The target is a DUF4952 domain-containing protein from Pseudomonas.

Target sequence: MSRRISKLLLAVACMFAGCAMAEPRCADFLAKLSDKPQFVEFLQCSQDLDAQGKPFVARYRVKGTDALAAERYLNHRFGLPMLRYICCGWDSTFYSYRDKKTRHWYLLGMGSEETPINTRKAWPQIEYFYLQVSLATEDP

Starting minibinder sequence: MEIKDMELTLKEFLEYLKREGKEPEPIKANQDDYPKIEGFYLKDEKGNEYVAELDKPVDPDDPKDLGKILKIRLEKVSD

A model of the two together, with the target as the first chain:
Amino acid sequence: MSRRISKLLLAVACMFAGCAMAEPRCADFLAKLSDKPQFVEFLQCSQDLDAQGKPFVARYRVKGTDALAAERYLNHRFGLPMLRYICCGWDSTFYSYRDKKTRHWYLLGMGSEETPINTRKAWPQIEYFYLQVSLATEDP
Amino acid sequence: MEIKDMELTLKEFLEYLKREGKEPEPIKANQDDYPKIEGFYLKDEKGNEYVAELDKPVDPDDPKDLGKILKIRLEKVSD
């Protein structure tokens, strides 16, 4: 009796273990979280072992000709604040997004390198904007 | 006109957009801070596109925010 119940509970536990959410992996997080536009180029994902939480960091680039569409995409899908020209370049406030399916927190940001270009109309003259999406691997 | 700087209440700016036929699309300020916005993507009937940048986040559905005076930078971003 007990052994048959244990086999059933073990099988259920294995099904739960087999169906449990996989550990997060370094990946193209924007593509996993949304219909990522083709002009958002995934560059790489790597783990930053020196940062708090040892996050996976996915990095992207977008041509200046597509930067306005990228800003709009990130705001609509994730709520990333609009970029502001501050001193020497374009930058958004880093934004924490919670994926409702996995309940993971992602940190998103978008910006340019240093540039004298301070209007959105002139963004096409900026070769690339960069995006970063990170996911901590250590949780309290 | 490439860039126009304005100082208007939120209500006055929304009325201005209506008069100009500029259809607004809100730019979220922070998803967790209620539906406050920090700007608009705009498009008129001719397909011209603009971005309005507000100097502070506001909630257009909050009556207390409609009277807030904003510094607004309106930029035409299309040809």
């Amino acid at each position: 009796m007990s052994r048959r119940i244990s086999k059933l509970l073990l099988a259920v536990a294995c099904m739960f273990a087999g169906c449990a959410m996989a550990e997060p992996r370094c990946a193209d997080f924007l593509a996993k979280l949304s219909d990522k536009p083709q002009f958002v180029e995934f560059l790489q994902c790597s783990q930053d072992l020196d940062a708090q939480g040892k996050p996976f960091v996915a990095r992207y680039r977008v041509k200046g000709t597509d930067a306005l569409a990228a800003e709009r995409y990130l705001n609509h899908r994730f709520g990333l604040p609009m970029l502001r020209y501050i001193c020497c370049g374009w930058d958004s406030t880093f934004y924490s997004y919670r994926d409702k399916k996995t309940r993971h927190w992602y940190l998103l940001g978008m910006g340019s390198e240093e540039t004298p270009i301070n209007t959105r109309k002139a963004w096409p003259q900026i070769e690339y904007f960069y995006l970063q999406v990170s996911l901590a691997t250590e949780d309290p | 006109m490439e860039i126009k700087d304005m100082e208007l209440t939120l209500k006055e700016f929304l009325e201005y957009l209506k008069r100009e036929g500029k259809e607004p699309e809100p730019i979220k300020a922070n998803q967790d801070d209620y539906p406050k916005i920090e700007g608009f993507y705009l498009k008129d009937e001719k397909g011209n596109e603009y971005v309005a940048e507000l100097d502070k986040p506001v909630d257009p559905d909050d009556p207390k925010d409609l009277g807030k005076i904003l510094k607004i930078r309106l930029e035409k971003v299309s040809d």

Every structure and every verdict on binding here comes from computational prediction, with nothing measured.

## Variant 1: Q31P/E38N

The binder's Q31 rests against the target's Y95 and hydrogen-bonds to it. Its E38, on strand 3, packs against target P81 and M82, hydrogen-bonds to the M82 backbone and forms a salt bridge with R84. Would Q31P/E38N bind any differently from the starting design?

Yes, it is predicted to bind more weakly, so the starting design remains the incumbent. P31 still meets Y95 but has no hydrogen bond to it, and N38 only grazes M82 and R84. Losing glutamate's charge and reach is a plausible cause, though either substitution could contribute.

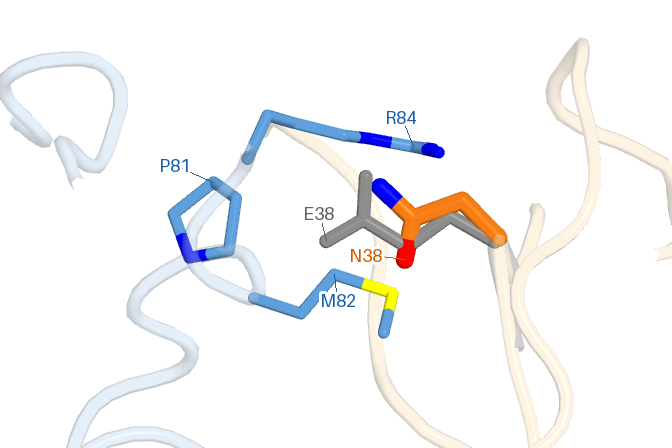
E38N beside target P81, M82 and R84, with the old side chain in gray, the new one in orange and target residues in blue. Dashes in these pictures mark polar contacts in a single prediction; the text follows the consensus of the predictions, so the two can differ.

## Variant 2: E53Q/E75N

On strand 4, binder E53 lies against target M82 and R84, pairing with the arginine's charge. On strand 5, binder E75 contacts target T119 and R120 and hydrogen-bonds to the backbone of R120 and K121. Does binding survive E53Q/E75N intact?

No, predicted binding weakens sharply, and the pair is dropped. Q53 keeps the packing without the salt bridge, N75 finds no lasting contact, and binder K28 and Q31 lose hydrogen bonds too. Neutral amides probably suit this basic patch poorly, but their separate costs are unknown.

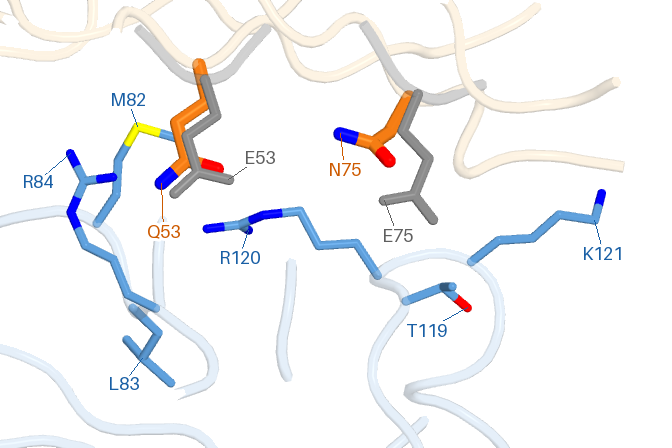
E53Q/E75N with target M82, L83, R84, T119, R120 and K121.

## Variant 3: K28R/V77Y

Binder K28, on strand 2, hydrogen-bonds with N75 and H76 of a target helix, while the binder's loop residue V77 sits against target L68 and R120. If the binder carried K28R/V77Y, would its binding get stronger?

No, it is expected to weaken greatly instead, and the incumbent stays. R28 adds a hydrogen bond to the N75 backbone and Y77 reaches target K121, but binder E53 leaves target R84 for R120. The larger side chains may shift the binder, gaining contacts locally at a cost elsewhere.

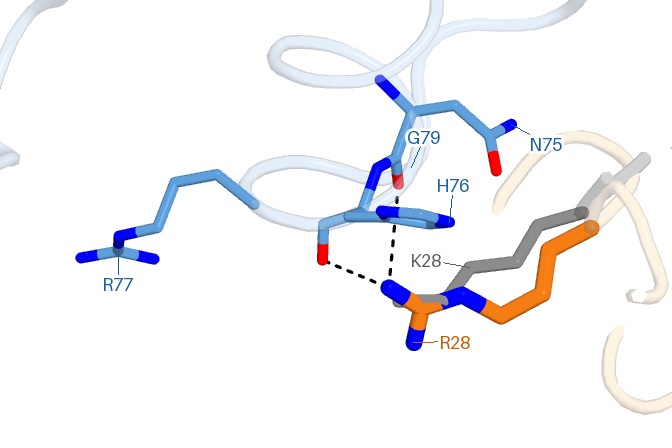
K28R with target N75, H76, R77 and G79.

## Variant 4: A29I

Binder A29, also on strand 2, has no consistent contact with the target. Does A29I weaken binding?

No, modelled binding looks essentially unaffected, and alanine stays. I29 just brushes target G79. Binder E38 and E53 gain polar contacts with target R84 and R120, while binder K28 loses its bond to target H76 and Q31 slips from target Y95. These gains and losses may cancel.

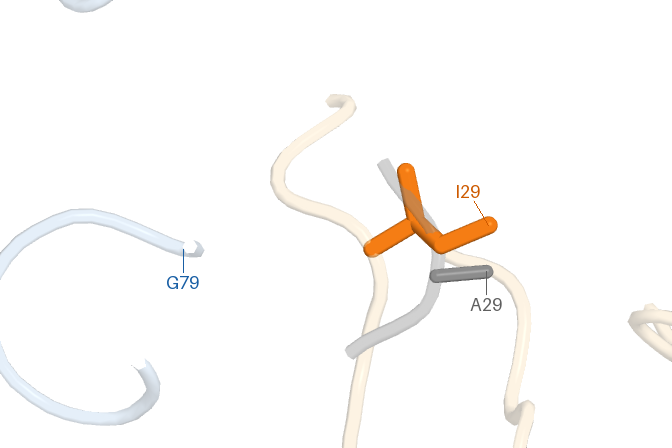
A29I beside target G79.

## Variant 5: A29Y/D79Q

Binder A29 still has no regular partner, and D79, at the binder's C-terminus, only skims target K121. Would A29Y/D79Q bind any differently from the incumbent?

Yes, it is predicted to bind more strongly, and it becomes the new incumbent. Y29 packs against target P81, while Q79 remains marginal. Binder E38 gains a backbone hydrogen bond to target R84, although binder Q31 loses its hold on target Y95. Aromatic rings often stack well against proline, which makes Y29 an attractive explanation, but removing the charge at position 79 could also matter.

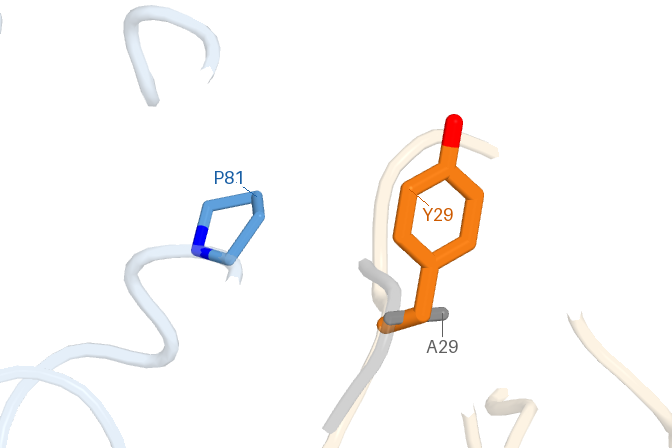
A29Y beside target P81.

## Variant 6: E2G/Y29P

Near the binder's N-terminus, E2 lightly touches target K121, and the newly installed Y29 leans on target P81. Does binding survive E2G/Y29P intact?

No, it weakens in the prediction, so neither substitution is kept. G2 has no stable contact, while P29 still packs against P81. Proline offers less surface than tyrosine and tends to disrupt strands, which may explain the decline, though glycine could share the blame.

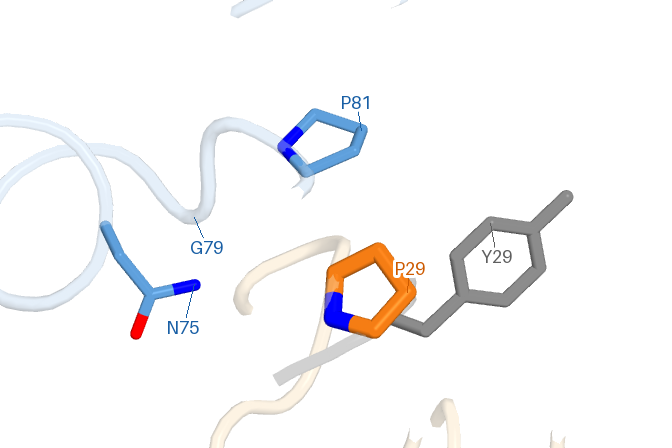
Y29P with target N75, G79 and P81.

## Variant 7: Q31V

In the incumbent, the binder's loop residue Q31 makes only glancing contact with target P81, T93, F94 and Y95. If the binder carried Q31V, would its binding get stronger?

Yes, computed binding gets stronger, and this variant takes over as incumbent. V31 merely grazes P81 and Y95, so the contacts do not explain the gain. Perhaps a compact nonpolar side chain is easier to accommodate near those rings than a flexible amide.

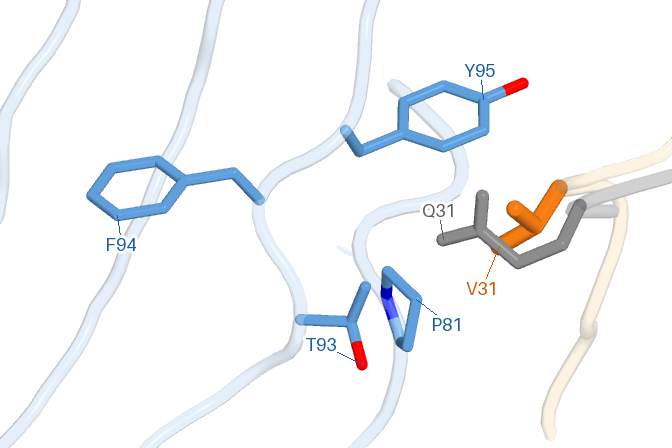
Q31V with target P81, T93, F94 and Y95.

## Variant 8: Q79Y

The binder's terminal Q79 hardly reaches target K121. Does Q79Y weaken binding?

No, predicted binding looks about the same, and glutamine stays. Y79 does settle against K121, but an extra contact at a presumably mobile chain end may be worth little.

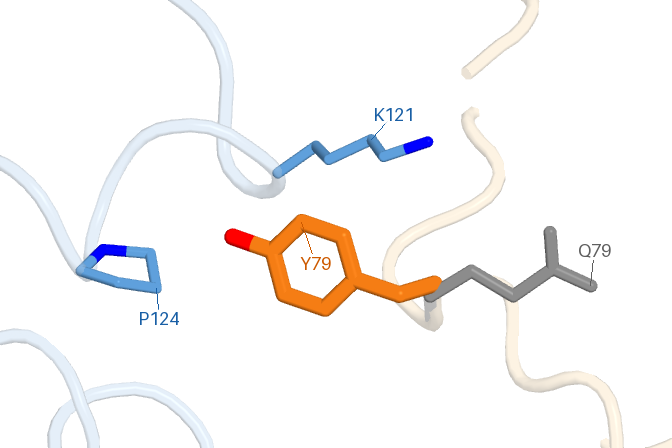
Q79Y with target K121 and P124.

## Variant 9: V31P/K76R

Binder V31 brushes target P81 and Y95, and binder K76, on strand 5, brushes target K121. Would V31P/K76R leave the binder holding the target any differently?

Yes, more weakly according to the prediction, so the incumbent stands. P31 retains only a faint touch on Y95, R76 stays peripheral, and binder E38 loses its backbone hydrogen bond to target R84. Proline may constrain the loop unfavorably, but this pair alone cannot separate the two substitutions.

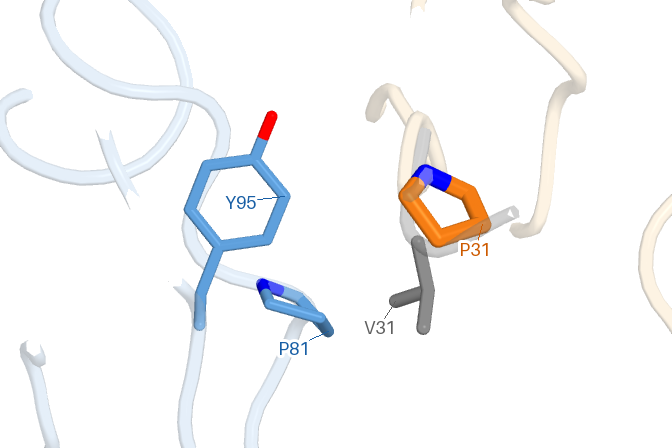
V31P with target P81 and Y95.

## Variant 10: Y29S/E38N

Binder Y29 and E38 both lie against target P81, and E38 also holds target M82 and R84 through packing, hydrogen bonds and a salt bridge. Does binding survive Y29S/E38N intact?

No, modelled binding falls steeply, and the variant is discarded. S29 scarcely reaches P81, and N38 keeps only the packing against M82. Binder K28 also loses part of its grip on target N75 and H76. Shortening both side chains probably leaves this target loop poorly covered.

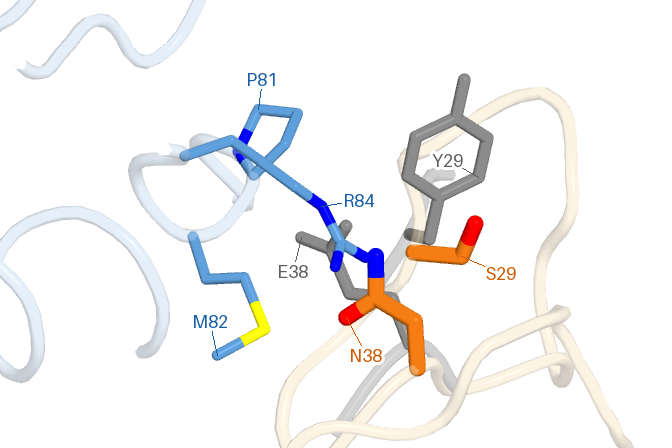
Y29S/E38N with target P81, M82 and R84.

## Variant 11: L54E

Binder L54, on strand 4, hydrogen-bonds to target R84 through its own backbone. If the binder carried L54E, would its binding get stronger?

No, it is predicted to weaken instead, and leucine stays. E54 keeps the backbone bond but forms no salt bridge with R84. Binder K28 and E38 lose hydrogen bonds to target N75 and R84, respectively. Leucine may help support the binder's sheet, so its side chain could matter even when the backbone makes the contact.

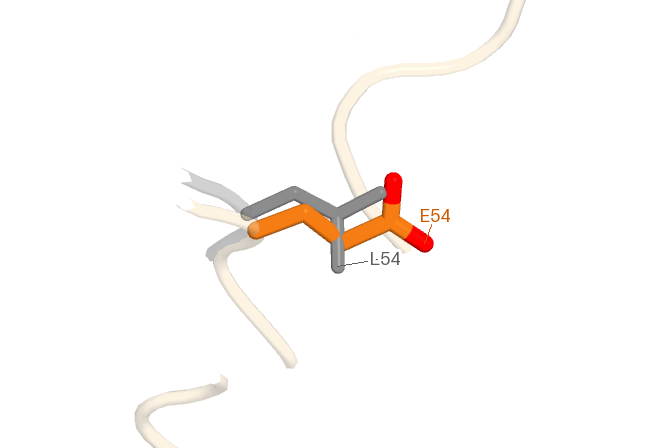
L54E, with no target residue close enough to be drawn.

## Variant 12: V77A

Binder V77 nestles against target L68 and R120. Does V77A weaken binding?

Yes, the predicted loss is large, so valine is retained. A77 reaches L68 but no longer R120. Although binder Y41 picks up contact with L68, target R84 loses its packing with binder E53 and its hydrogen bonds to the backbones of binder E38 and L54. Valine's branched side chain probably helps seat the binder, with effects well beyond its neighbors.

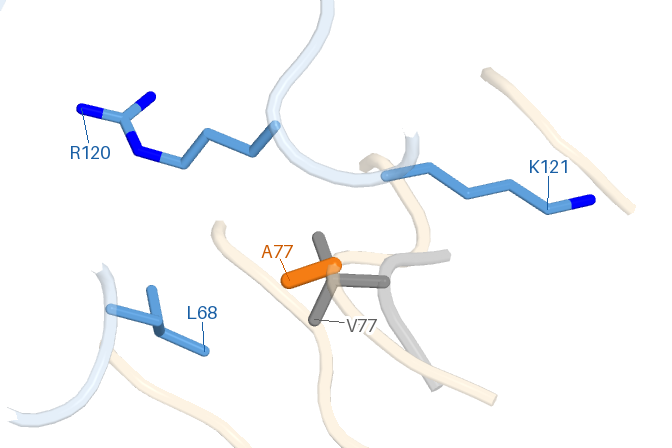
V77A with target L68, R120 and K121.

## Variant 13: L54R/S78T

Binder L54 offers its backbone to target R84, while S78, in the binder's tail, just skims target K121. Would L54R/S78T bind any differently from the incumbent?

Yes, it is computed to bind far more weakly and is set aside. T78 remains marginal, R54 loses the backbone bond, and the contacts of binder K28 and E38 thin out. A positive charge near R84 may be unwelcome. Since glutamate also hurts here, losing leucine itself may be the common cause, though T78 cannot be cleared.

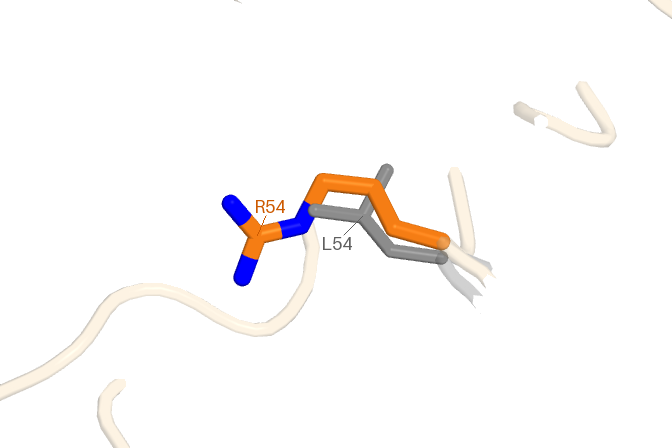
L54R, with no target residue near enough to appear.

## Variant 14: V31P

Binder V31, with its light touch on target P81 and Y95, now changes alone. Does binding survive V31P intact?

No, predicted binding weakens, and valine stays. P31 has no persistent target contact. Proline is therefore enough to cause a decline without K76R. With so little contact to lose, an altered loop shape seems a likelier reason than lost packing.

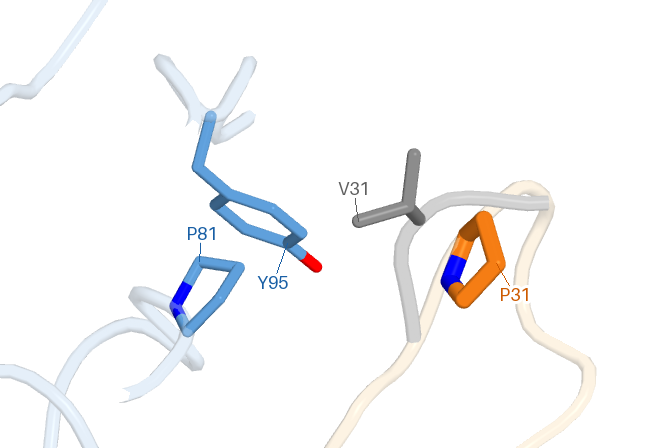
V31P beside target P81 and Y95.

## Variant 15: E38N

Binder E38 spans target P81, M82 and R84, hydrogen-bonding to the last two and pairing with the arginine's charge. If the binder carried E38N alone, would its binding get stronger?

No, it is expected to weaken instead, so glutamate remains. N38 only grazes M82 and R84, and binder K28 loosens on target N75 and H76. Asparagine apparently lacks the length and charge this site rewards. The steeper fall with Y29S/E38N, from the same incumbent, suggests that Y29 makes its own contribution.

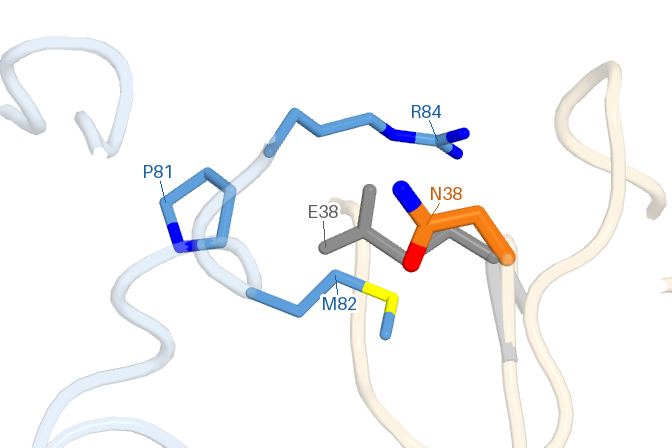
E38N with target P81, M82 and R84.

## Variant 16: K28P/E38I

Binder K28 packs against and hydrogen-bonds with target N75 and H76, while binder E38 engages target P81, M82 and R84. Does K28P/E38I weaken binding?

Yes, predicted binding drops drastically, and the incumbent stays. No reliable bound arrangement emerges, so there are no new contacts to read. Proline has no backbone NH to donate and isoleucine cannot form a salt bridge, so the pair may remove both polar anchors at once.

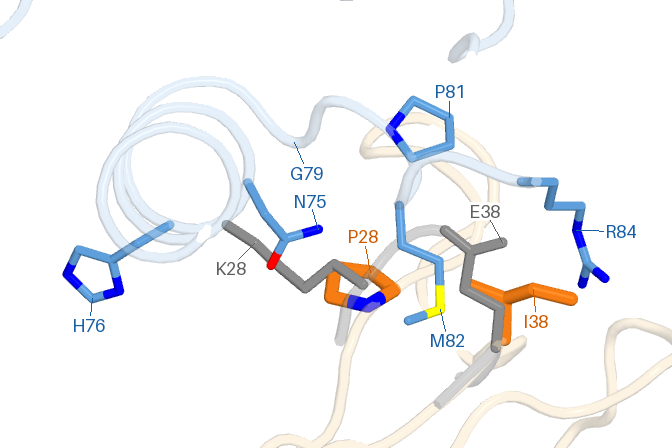
K28P/E38I with target N75, H76, G79, P81, M82 and R84.

## Variant 17: K28S

Binder K28 uses its backbone to bond with target N75, and its long side chain to reach the backbone of N75 and H76. Would K28S bind any differently from the incumbent?

Yes, more weakly in the model, so lysine is kept. S28 preserves the bond made by its own backbone but loses the other bonds and the packing, probably because serine is too short. New contacts from binder Y29 to target Y95 and from binder Y41 to target R72 apparently do not compensate.

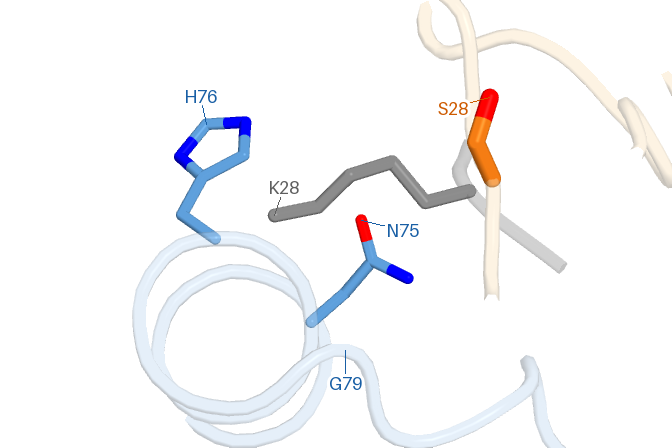
K28S with target N75, H76 and G79.

## What this target wants

The best design is variant 7, which carries A29Y/Q31V/D79Q. It is predicted to bind far better than the starting design, with a confidently modelled interface.

Final sequence: MEIKDMELTLKEFLEYLKREGKEPEPIKYNVDDYPKIEGFYLKDEKGNEYVAELDKPVDPDDPKDLGKILKIRLEKVSQ

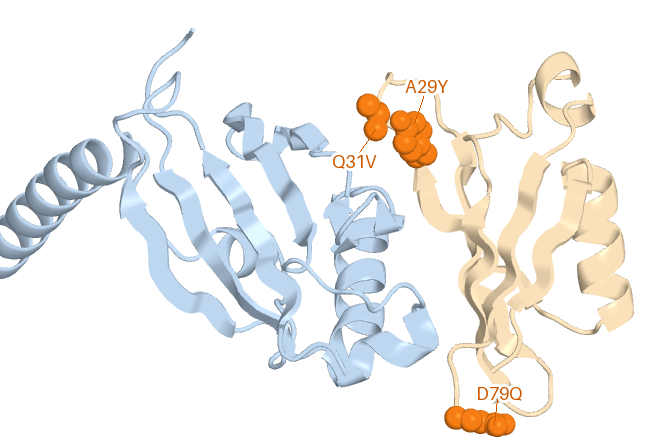
The final complex, with the target in pale blue, the binder in pale orange and the side chains of A29Y/Q31V/D79Q as orange spheres.

The predictions favor a binder that brings glutamates to the target's arginines and exposed backbone. Binder E38, facing target M82 and R84, is the clearest case. Binder E53, between target R84 and R120, and binder E75, at the backbone of R120 and K121, are supported only as a pair. Along the target helix, the favored arrangement has a long hydrogen-bond donor, binder K28, reaching N75 and H76. Binder E25, I27, Y41 and V51 also contact the target, but their preferences are untested.

For packing, the predictions favor valine at binder position 77 against target L68 and R120, and probably tyrosine at 29 against target P81. They also prefer valine at binder position 31 and leucine at 54, although neither side chain makes much contact with the target.

They argue against shortening binder K28, E38 or V77, or putting a charge at 54. Every variant with proline at 28, 29 or 31 also loses predicted affinity, though only V31P isolates that effect. Extra packing at the C-terminus brings no clear predicted gain, and added bulk looks risky when it disturbs the network of contacts around target R84.